Client: The target is demethylmenaquinone methyltransferase/2-methoxy-6-polyprenyl-1,4-benzoquinol methylase from Thermodesulfobacteriota: MYTDKAAFFDVQADARWAAAEYGPHEEPRLARLFDETGDLAGCGVLEPGCGTGRLTRLLAQRVGHEGFVLGMDVSPIMVERAHERLAGCANAEVRLGAIEDIPLTPQSFDLVLCHQVFPHIEDKATALARMAEALRPGQRLIINHFINSATINDHHRKAGTAVKHDTMPTPDVMRTLLDAAGFRIETVVDDELGYMLSARLTR

The starting antibody Fv is: VH: QVQLQQWGAGLLKPSETLSLTCAVYGGSFSYYVWSWIRQPPGKGLEWIGEIKHDGSTNYNPSLKSRVTMSVDTSKNQFSLKVSSVTAADTAVYFCARLRGPNADKEVWGKGTTVTVSS VL: QSVLTQPPSASGTPGQRVSISCSGSSSISDRRLVWWYQQLPGTAPKLLIFFLHMRPSGVPDRFSGSKSGTSASLAISGLRSEDEADYYCAARDKSLDALVFGTGTKVTVL

The predicted pose of the binder on its target:
Amino acid sequence: MYTDKAAFFDVQADARWAAAEYGPHEEPRLARLFDETGDLAGCGVLEPGCGTGRLTRLLAQRVGHEGFVLGMDVSPIMVERAHERLAGCANAEVRLGAIEDIPLTPQSFDLVLCHQVFPHIEDKATALARMAEALRPGQRLIINHFINSATINDHHRKAGTAVKHDTMPTPDVMRTLLDAAGFRIETVVDDELGYMLSARLTR
Amino acid sequence: QVQLQQWGAGLLKPSETLSLTCAVYGGSFSYYVWSWIRQPPGKGLEWIGEIKHDGSTNYNPSLKSRVTMSVDTSKNQFSLKVSSVTAADTAVYFCARLRGPNADKEVWGKGTTVTVSS
Amino acid sequence: QSVLTQPPSASGTPGQRVSISCSGSSSISDRRLVWWYQQLPGTAPKLLIFFLHMRPSGVPDRFSGSKSGTSASLAISGLRSEDEADYYCAARDKSLDALVFGTGTKVTVL
């Protein structure tokens, strides 16, 4: 399903955009994200498309020793870099695989956080259904990017063949996808600090 | 494929110091947490403690006063000492890589039988 | 010191389902960081379950983990003769930041 995309991201694993530590540009964007997540202490968090584990490490710190983070990525090299970054972290796990088909236990997570991954998901309807199954009743999905939807779409249109059609869905398509999976949208922001959507599982 | 090989003296007298070494082959030493676990005959597993490549440790509080762990990063080895042994320290001792972000890479040594004579 | 209590034994016939409980004191209650290990005679333990219910690669899905309150459980469905082993839960004691193994359960396949 993701063969060409995995190869594309393997080559990118050491690039600055994928591997560099967060700095002053990312700080206000992270602050907004963590304000939306609220207190994560003791939570189980699912992070599809975790890349080299930069956000994964911050999530592991925030959930603490009574919580956990499960990340995944289709790129073997991204996963390897994430393992290196998360060395010694007892409450984080990163697996090779796609959200559409990786084994997940139902109702075991308090938050699904899709950070800079959602346009790359090939079967968004299946992925959202899987996320809904993995969440405990009434818990949330957050879809986040450090750039807005127009910039995402422009960057991917100009990138290599593997990702040039990976666009953010329009607002109407997004509502249709989330409703079908049982999510009610609570927040949507698409501005100079990026894209953030927060939705709550209605069941 | 990471492999652990462990060795040390298997027969001790009371009051002696137990000393075991575990060598890491086929993988990086620096990104992981390295553990010692023991199992007395016919009994369950007891976690002794863990050490990182920088020498920082975390010990089982019930054993902390008698336990010292160390690393030799140049040899990819980590070691256990248990001072003032008694018959209660008779056990199979395992080294392991237990903590990390990939459960598939958890690995255990084969164990070293340590007997403390009465 | 924290103790994780398991039944000393469990048994079943081939094809049956066997469940093993793991319960502890309040200092390790509400644990999401629960591991399960299988130990065949004369060997080192092998990880079966991490983070309460996740399986490493190569562990069959007939091994499953769950939690009810402060008690965790391992279930073995479709029991096979090769499942005859000792089984241990493990968790961290949050107040001591120490790993604690359960008392162990011998599973016998009749």

Consultant: All structures and binding effects here are computed predictions, not measurements.

Client: Numbering each chain sequentially, what do light-chain R32L, L33V and P56L do?

Consultant: Light-chain Arg32 pairs with target Asp110, Leu33 meets target His65 and Asn91, and Pro56 grazes target Arg95. Predicted binding is much weaker. No reliable pose emerges to explain why, so the start remains the working design.

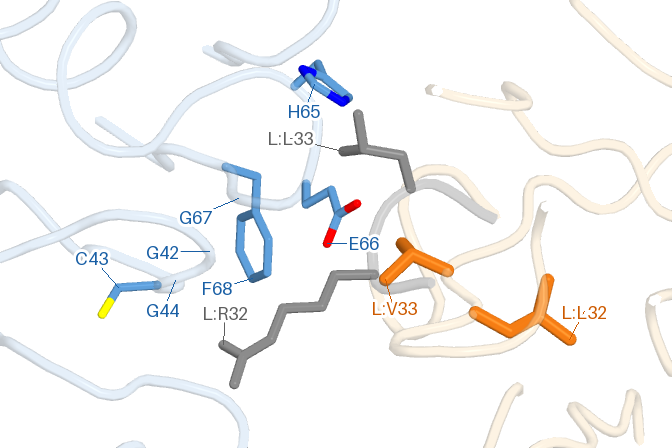
Light-chain R32L and L33V overlaid on the earlier pose near target His65 and Phe68, with old side chains gray, new ones orange and target residues blue. These views use one predicted model apiece and draw its polar contacts as dashes; only those that persist from model to model count as bonds in the text.

Client: What about heavy-chain P101A with light-chain M54F?

Consultant: The proline rests against target His83 and Leu86, the methionine against target Phe68, Leu70 and Phe109. Predicted affinity is much higher, and both mutations stay. Alanine, whose backbone NH proline lacks, adds a hydrogen bond to target His83, while phenylalanine also reaches target Thr105 and Ser108. Either could explain the gain.

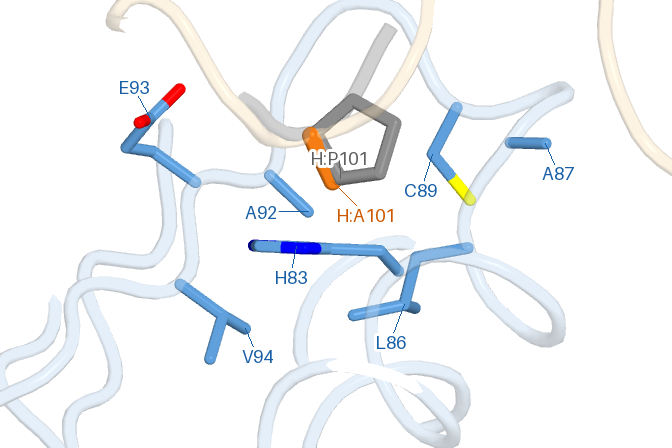
Heavy-chain P101A beside target His83, Leu86 and Val94.

Client: And heavy-chain E106Y with light-chain R32F and R92L?

Consultant: The glutamate has no stable contact, light-chain Arg32 bonds to target Gly42, Ser108 and Asp110, and light-chain Arg92 skims target Ala90. The predicted effect is positive, so all three join the working design. Phenylalanine gives up those bonds, but leucine covers target His65 and Ala90, and heavy-chain Gly100 gains backbone bonds to target Ala87 and Cys89. That closer fit may outweigh the lost polar contacts.

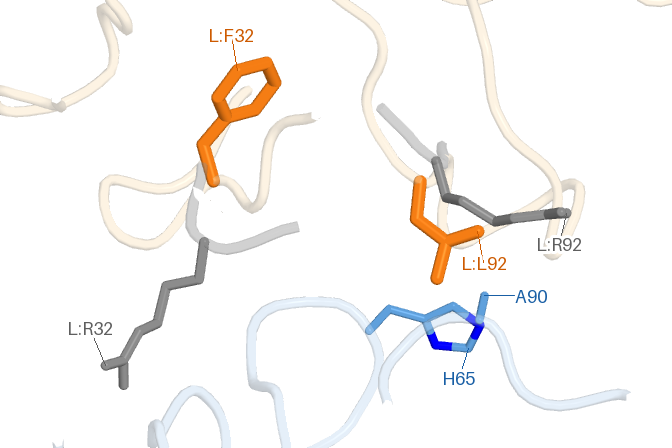
Light-chain R32F and R92L with target His65 and Ala90, the old binder overlaid on the new pose.

Client: How do heavy-chain G100N and N102R fare?

Consultant: The glycine makes those backbone bonds, and heavy-chain Asn102 contacts target His83 and Glu93. This step is expected to reduce affinity greatly, leaving no dependable pose. Larger side chains may crowd a loop lying so close to the target.

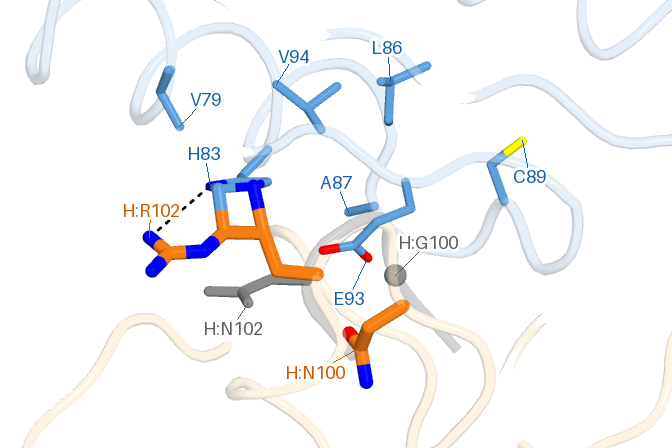
Heavy-chain G100N and N102R near target His83, Ala87 and Glu93.

Client: Next, heavy-chain Y32W with light-chain S29Y and H53Q?

Consultant: The old residues contact target Ala87, Glu66 and Thr105, respectively. Predicted affinity is far lower. Glutamine bonds to target Ser108, but the serine's hydrogen bond disappears, and heavy-chain Gly100 loses target Ala87. Bulky tryptophan may displace that neighboring loop.

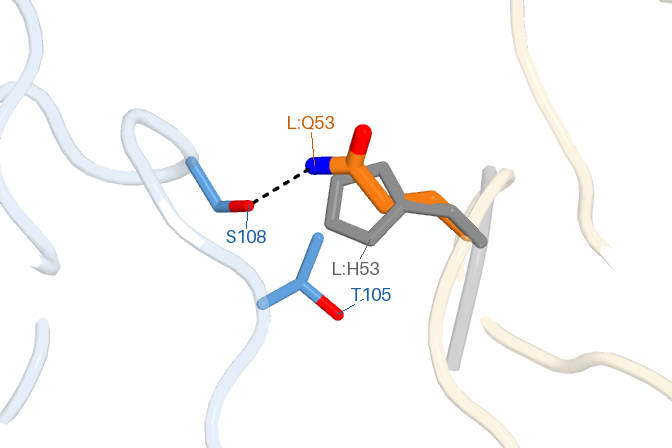
Light-chain H53Q beside target Thr105 and Ser108.

Client: What of heavy-chain Y32N with light-chain R55P and D97T?

Consultant: The tyrosine leans on target Ala87, the arginine brushes target Arg95, and the aspartate hydrogen-bonds to target His65. The predicted effect is strongly negative. Proline gains a backbone bond to target Arg95, but threonine loses target His65 and asparagine hardly reaches target Ala87. Heavy-chain Gly100 again loses a bond, suggesting the tyrosine supports its loop.

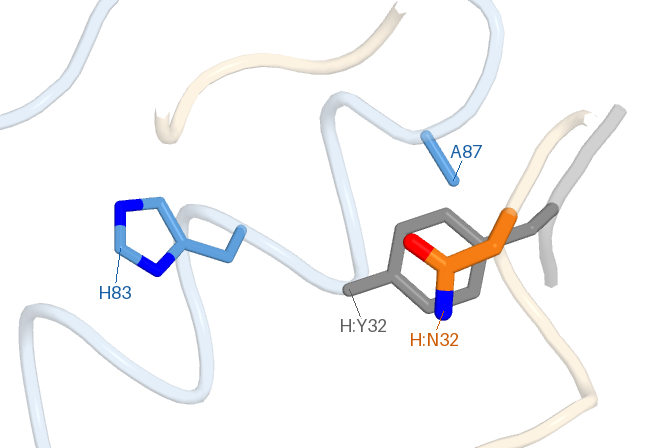
Heavy-chain Y32N near target His83 and Ala87.

Client: And heavy-chain A103Y with light-chain R31I and F51Y?

Consultant: The alanine's backbone bonds to target Glu93, the arginine meets target Ala41 and Gly42, and the phenylalanine spans target Phe68 and Asn91 through Glu93. Binding is predicted to be far weaker. Without a trustworthy pose, crowding is only a guess.

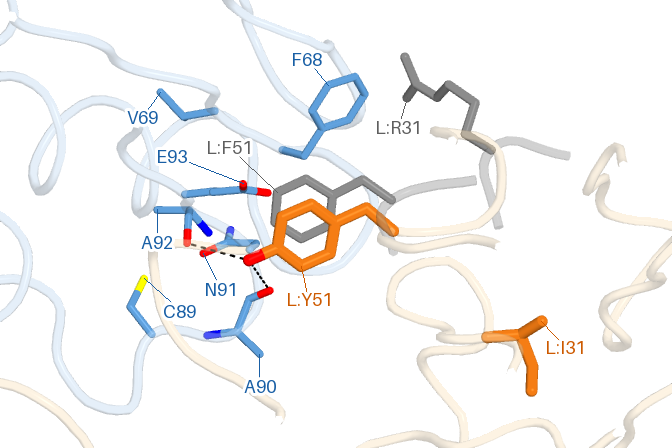
Light-chain F51Y and R31I with target Phe68, Asn91 and Glu93.

Client: How about heavy-chain G100R with light-chain F54L?

Consultant: The glycine bonds to target Ala87 and Cys89; the phenylalanine covers target Phe68, Leu70 and Phe109. Expected affinity is much lower, with no settled pose. Arginine may not fit where glycine does, and leucine offers less hydrophobic surface.

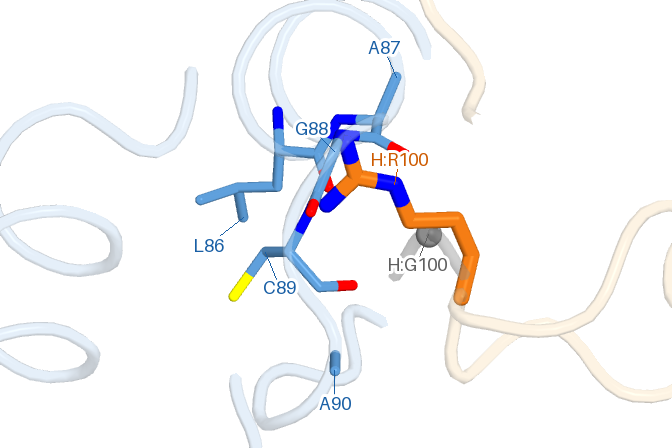
Heavy-chain G100R overlaid on the earlier pose beside target Ala87 and Cys89.

Client: What happens with light-chain L52N and L99W?

Consultant: Neither leucine touches the target consistently. This step is expected to enhance affinity, and both mutations are kept. Asparagine makes no lasting contact, while the new tryptophan grazes target Ala90 and light-chain Trp35 now lies against it. The benefit may be indirect, through repacking.

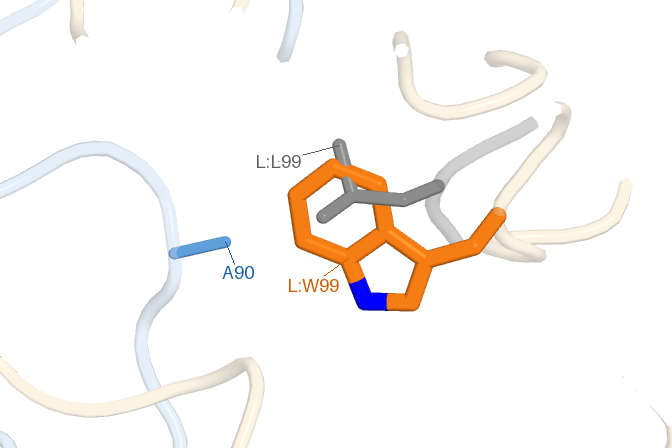
Light-chain L99W near target Ala90.

Client: Then heavy-chain A101N and A103R with light-chain K94H?

Consultant: The alanines make backbone bonds to target His83, Glu93 and Val94; the lysine touches target His65. Predicted binding is much weaker. Histidine keeps that contact and arginine adds a salt bridge to target Glu93, but heavy-chain Gly100 loses both backbone bonds. The larger residues probably shift the loop.

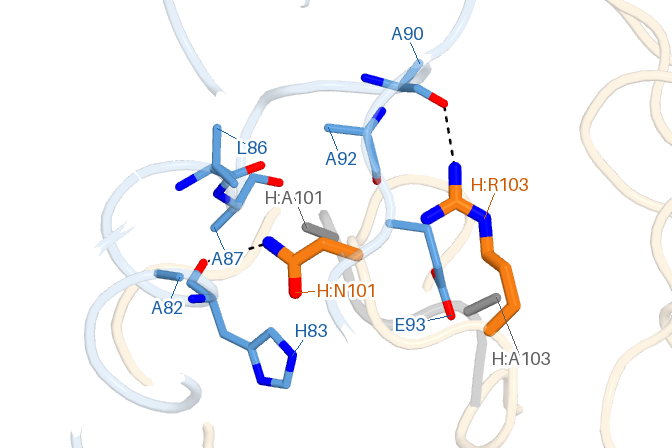
Heavy-chain A101N and A103R near target His83, Ala90 and Glu93.

Client: And heavy-chain R99L with light-chain F54M?

Consultant: The arginine rests on target Gly88, the phenylalanine on target Phe68, Leu70 and Phe109. Predicted affinity is lower. Leucine meets target Ala90 instead, and methionine keeps the same partners, perhaps less snugly. Light-chain Leu92 and Asp97 also lose target His65, which may contribute.

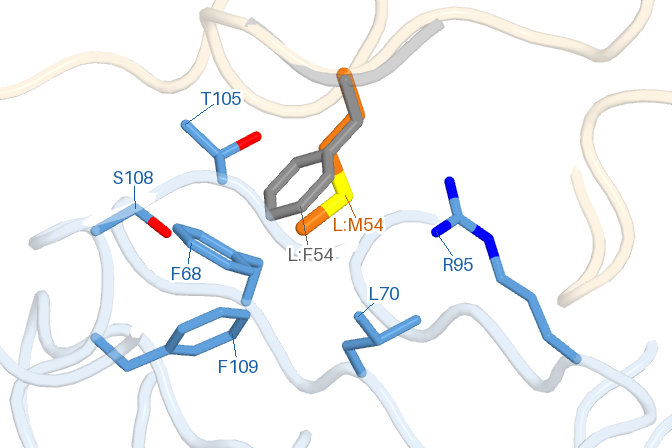
Light-chain F54M beside target Phe68, Leu70 and Phe109.

Client: What do heavy-chain Y32F and light-chain F51S give?

Consultant: The tyrosine meets target Ala87, and light-chain Phe51 spans target Phe68 and Asn91 through Glu93. The predicted effect is sharply negative. The new heavy-chain ring preserves its contact, but serine retains only target Phe68, making lost aromatic packing the likelier cause.

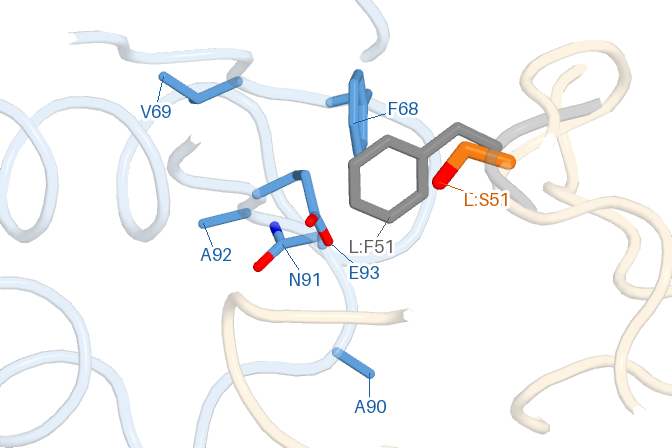
Light-chain F51S near target Phe68, Asn91 and Glu93.

Client: And heavy-chain A101R with light-chain F50D?

Consultant: The alanine nestles against target Leu86, Ala92 and Glu93, the last also touched by this framework phenylalanine. Predicted binding is far weaker, and the pose is uncertain. Arginine may be too large, and aspartate may repel the target glutamate.

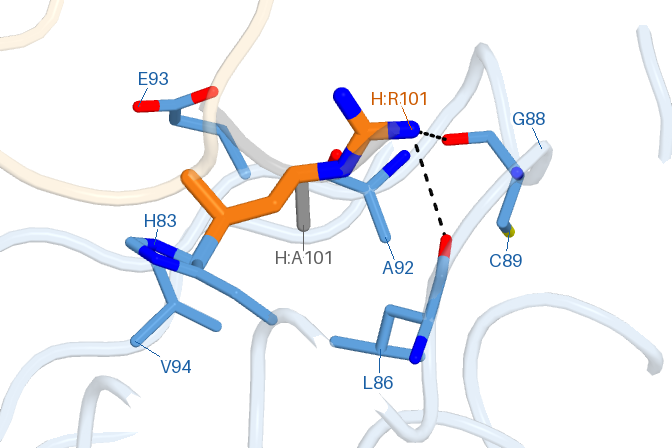
Heavy-chain A101R among target His83, Leu86 and Glu93.

Client: What about heavy-chain Y106H with light-chain F32G?

Consultant: The tyrosine only skims target Cys89 and Ala90, the phenylalanine target Glu66. Predicted affinity is essentially unchanged, so the working design stands. Histidine makes no stable contact and glycine very little, suggesting both positions are peripheral.

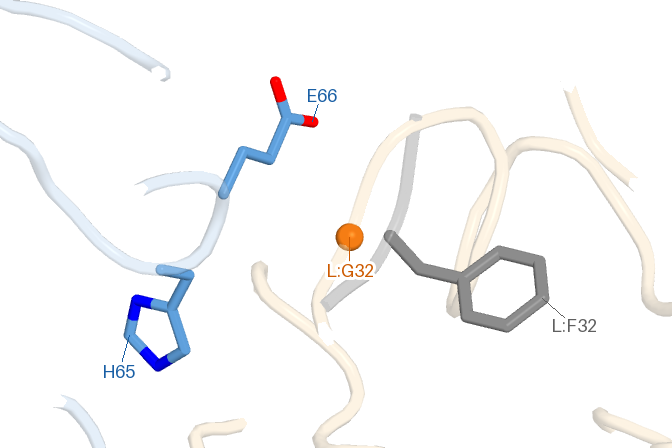
Light-chain F32G near target His65 and Glu66.

Client: How does heavy-chain A101P fare with light-chain L33G and H53F?

Consultant: The alanine bonds to target His83 and Val94, the leucine covers target Glu66 and Phe68, and the histidine meets target Thr105 and Ser108. These mutations are expected to reduce affinity greatly. No clear pose results, but losing the backbone NH and leucine's packing could both matter.

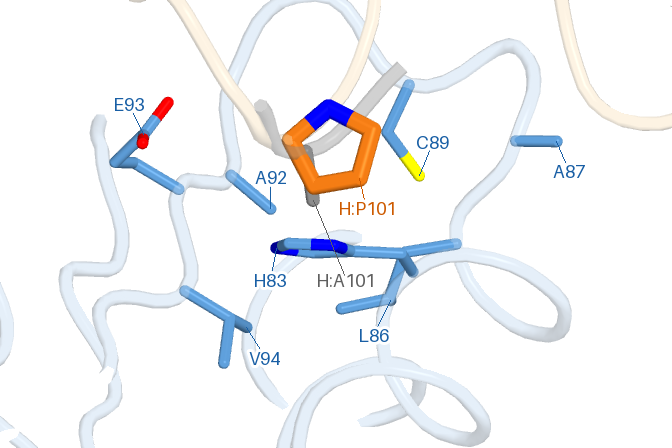
Heavy-chain A101P beside target His83, Leu86 and Val94.

Client: And heavy-chain V33P with A101R?

Consultant: The valine brushes target Ala87 and Gly88; the alanine sits against target Leu86, Ala92 and Glu93. Predicted affinity is much lower. Proline meets target Gly88 and arginine bonds to target His83, yet heavy-chain Gly100 loses its bond to target Ala87, again suggesting a displaced loop.

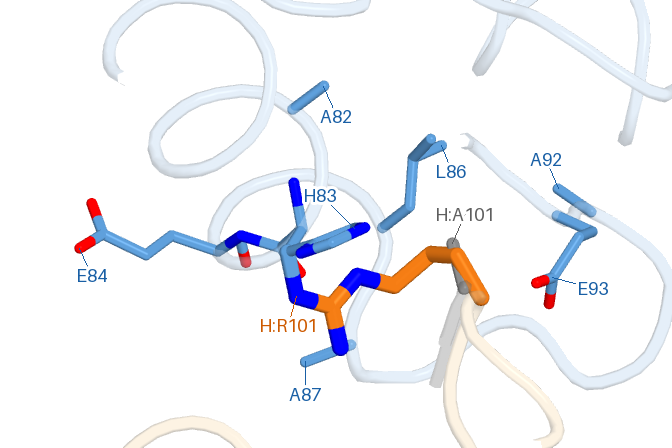
Heavy-chain A101R near target His83, Leu86 and Ala87.

Client: Which design comes out best?

Consultant: The one carrying heavy-chain P101A and E106Y with light-chain R32F, L52N, M54F, R92L and L99W, whose predicted binding is much stronger than the start's: VH: QVQLQQWGAGLLKPSETLSLTCAVYGGSFSYYVWSWIRQPPGKGLEWIGEIKHDGSTNYNPSLKSRVTMSVDTSKNQFSLKVSSVTAADTAVYFCARLRGANADKYVWGKGTTVTVSS VL: QSVLTQPPSASGTPGQRVSISCSGSSSISDRFLVWWYQQLPGTAPKLLIFFNHFRPSGVPDRFSGSKSGTSASLAISGLRSEDEADYYCAALDKSLDAWVFGTGTKVTVL

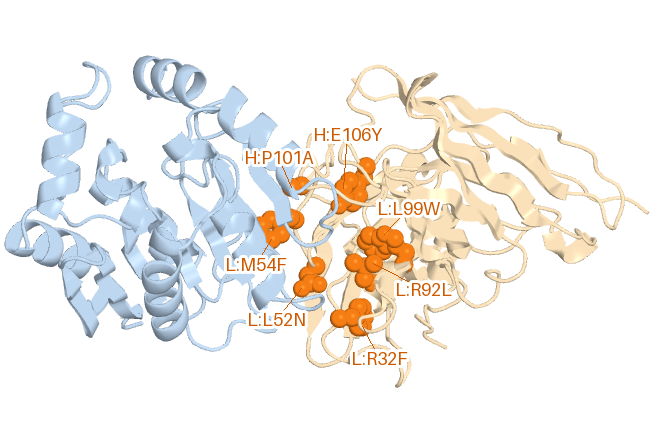
The final complex, target pale blue and binder pale orange, with side chains differing from the start as orange spheres.

Client: What does this target want from a binder?

Consultant: The predictions favor a compact loop at heavy-chain positions 100 to 103, its backbone hydrogen-bonding to target His83, Ala87, Cys89, Glu93 and Val94. That means small heavy-chain Gly100, Ala101 and Ala103, with Tyr32 alongside. They also favor light-chain aromatics: Phe50 and Phe51 against the target strand carrying Glu93, and Phe54 on the hydrophobic patch of target Phe68, Leu70 and Phe109. Light-chain Leu92 and Asp97 supply packing and a hydrogen bond at target His65.

They disfavor bulk or proline in that heavy-chain loop, even when polar contacts are gained, as well as shrinking those aromatics or placing an acid beside target Glu93. Because every step combines mutations, each single-position preference remains an inference.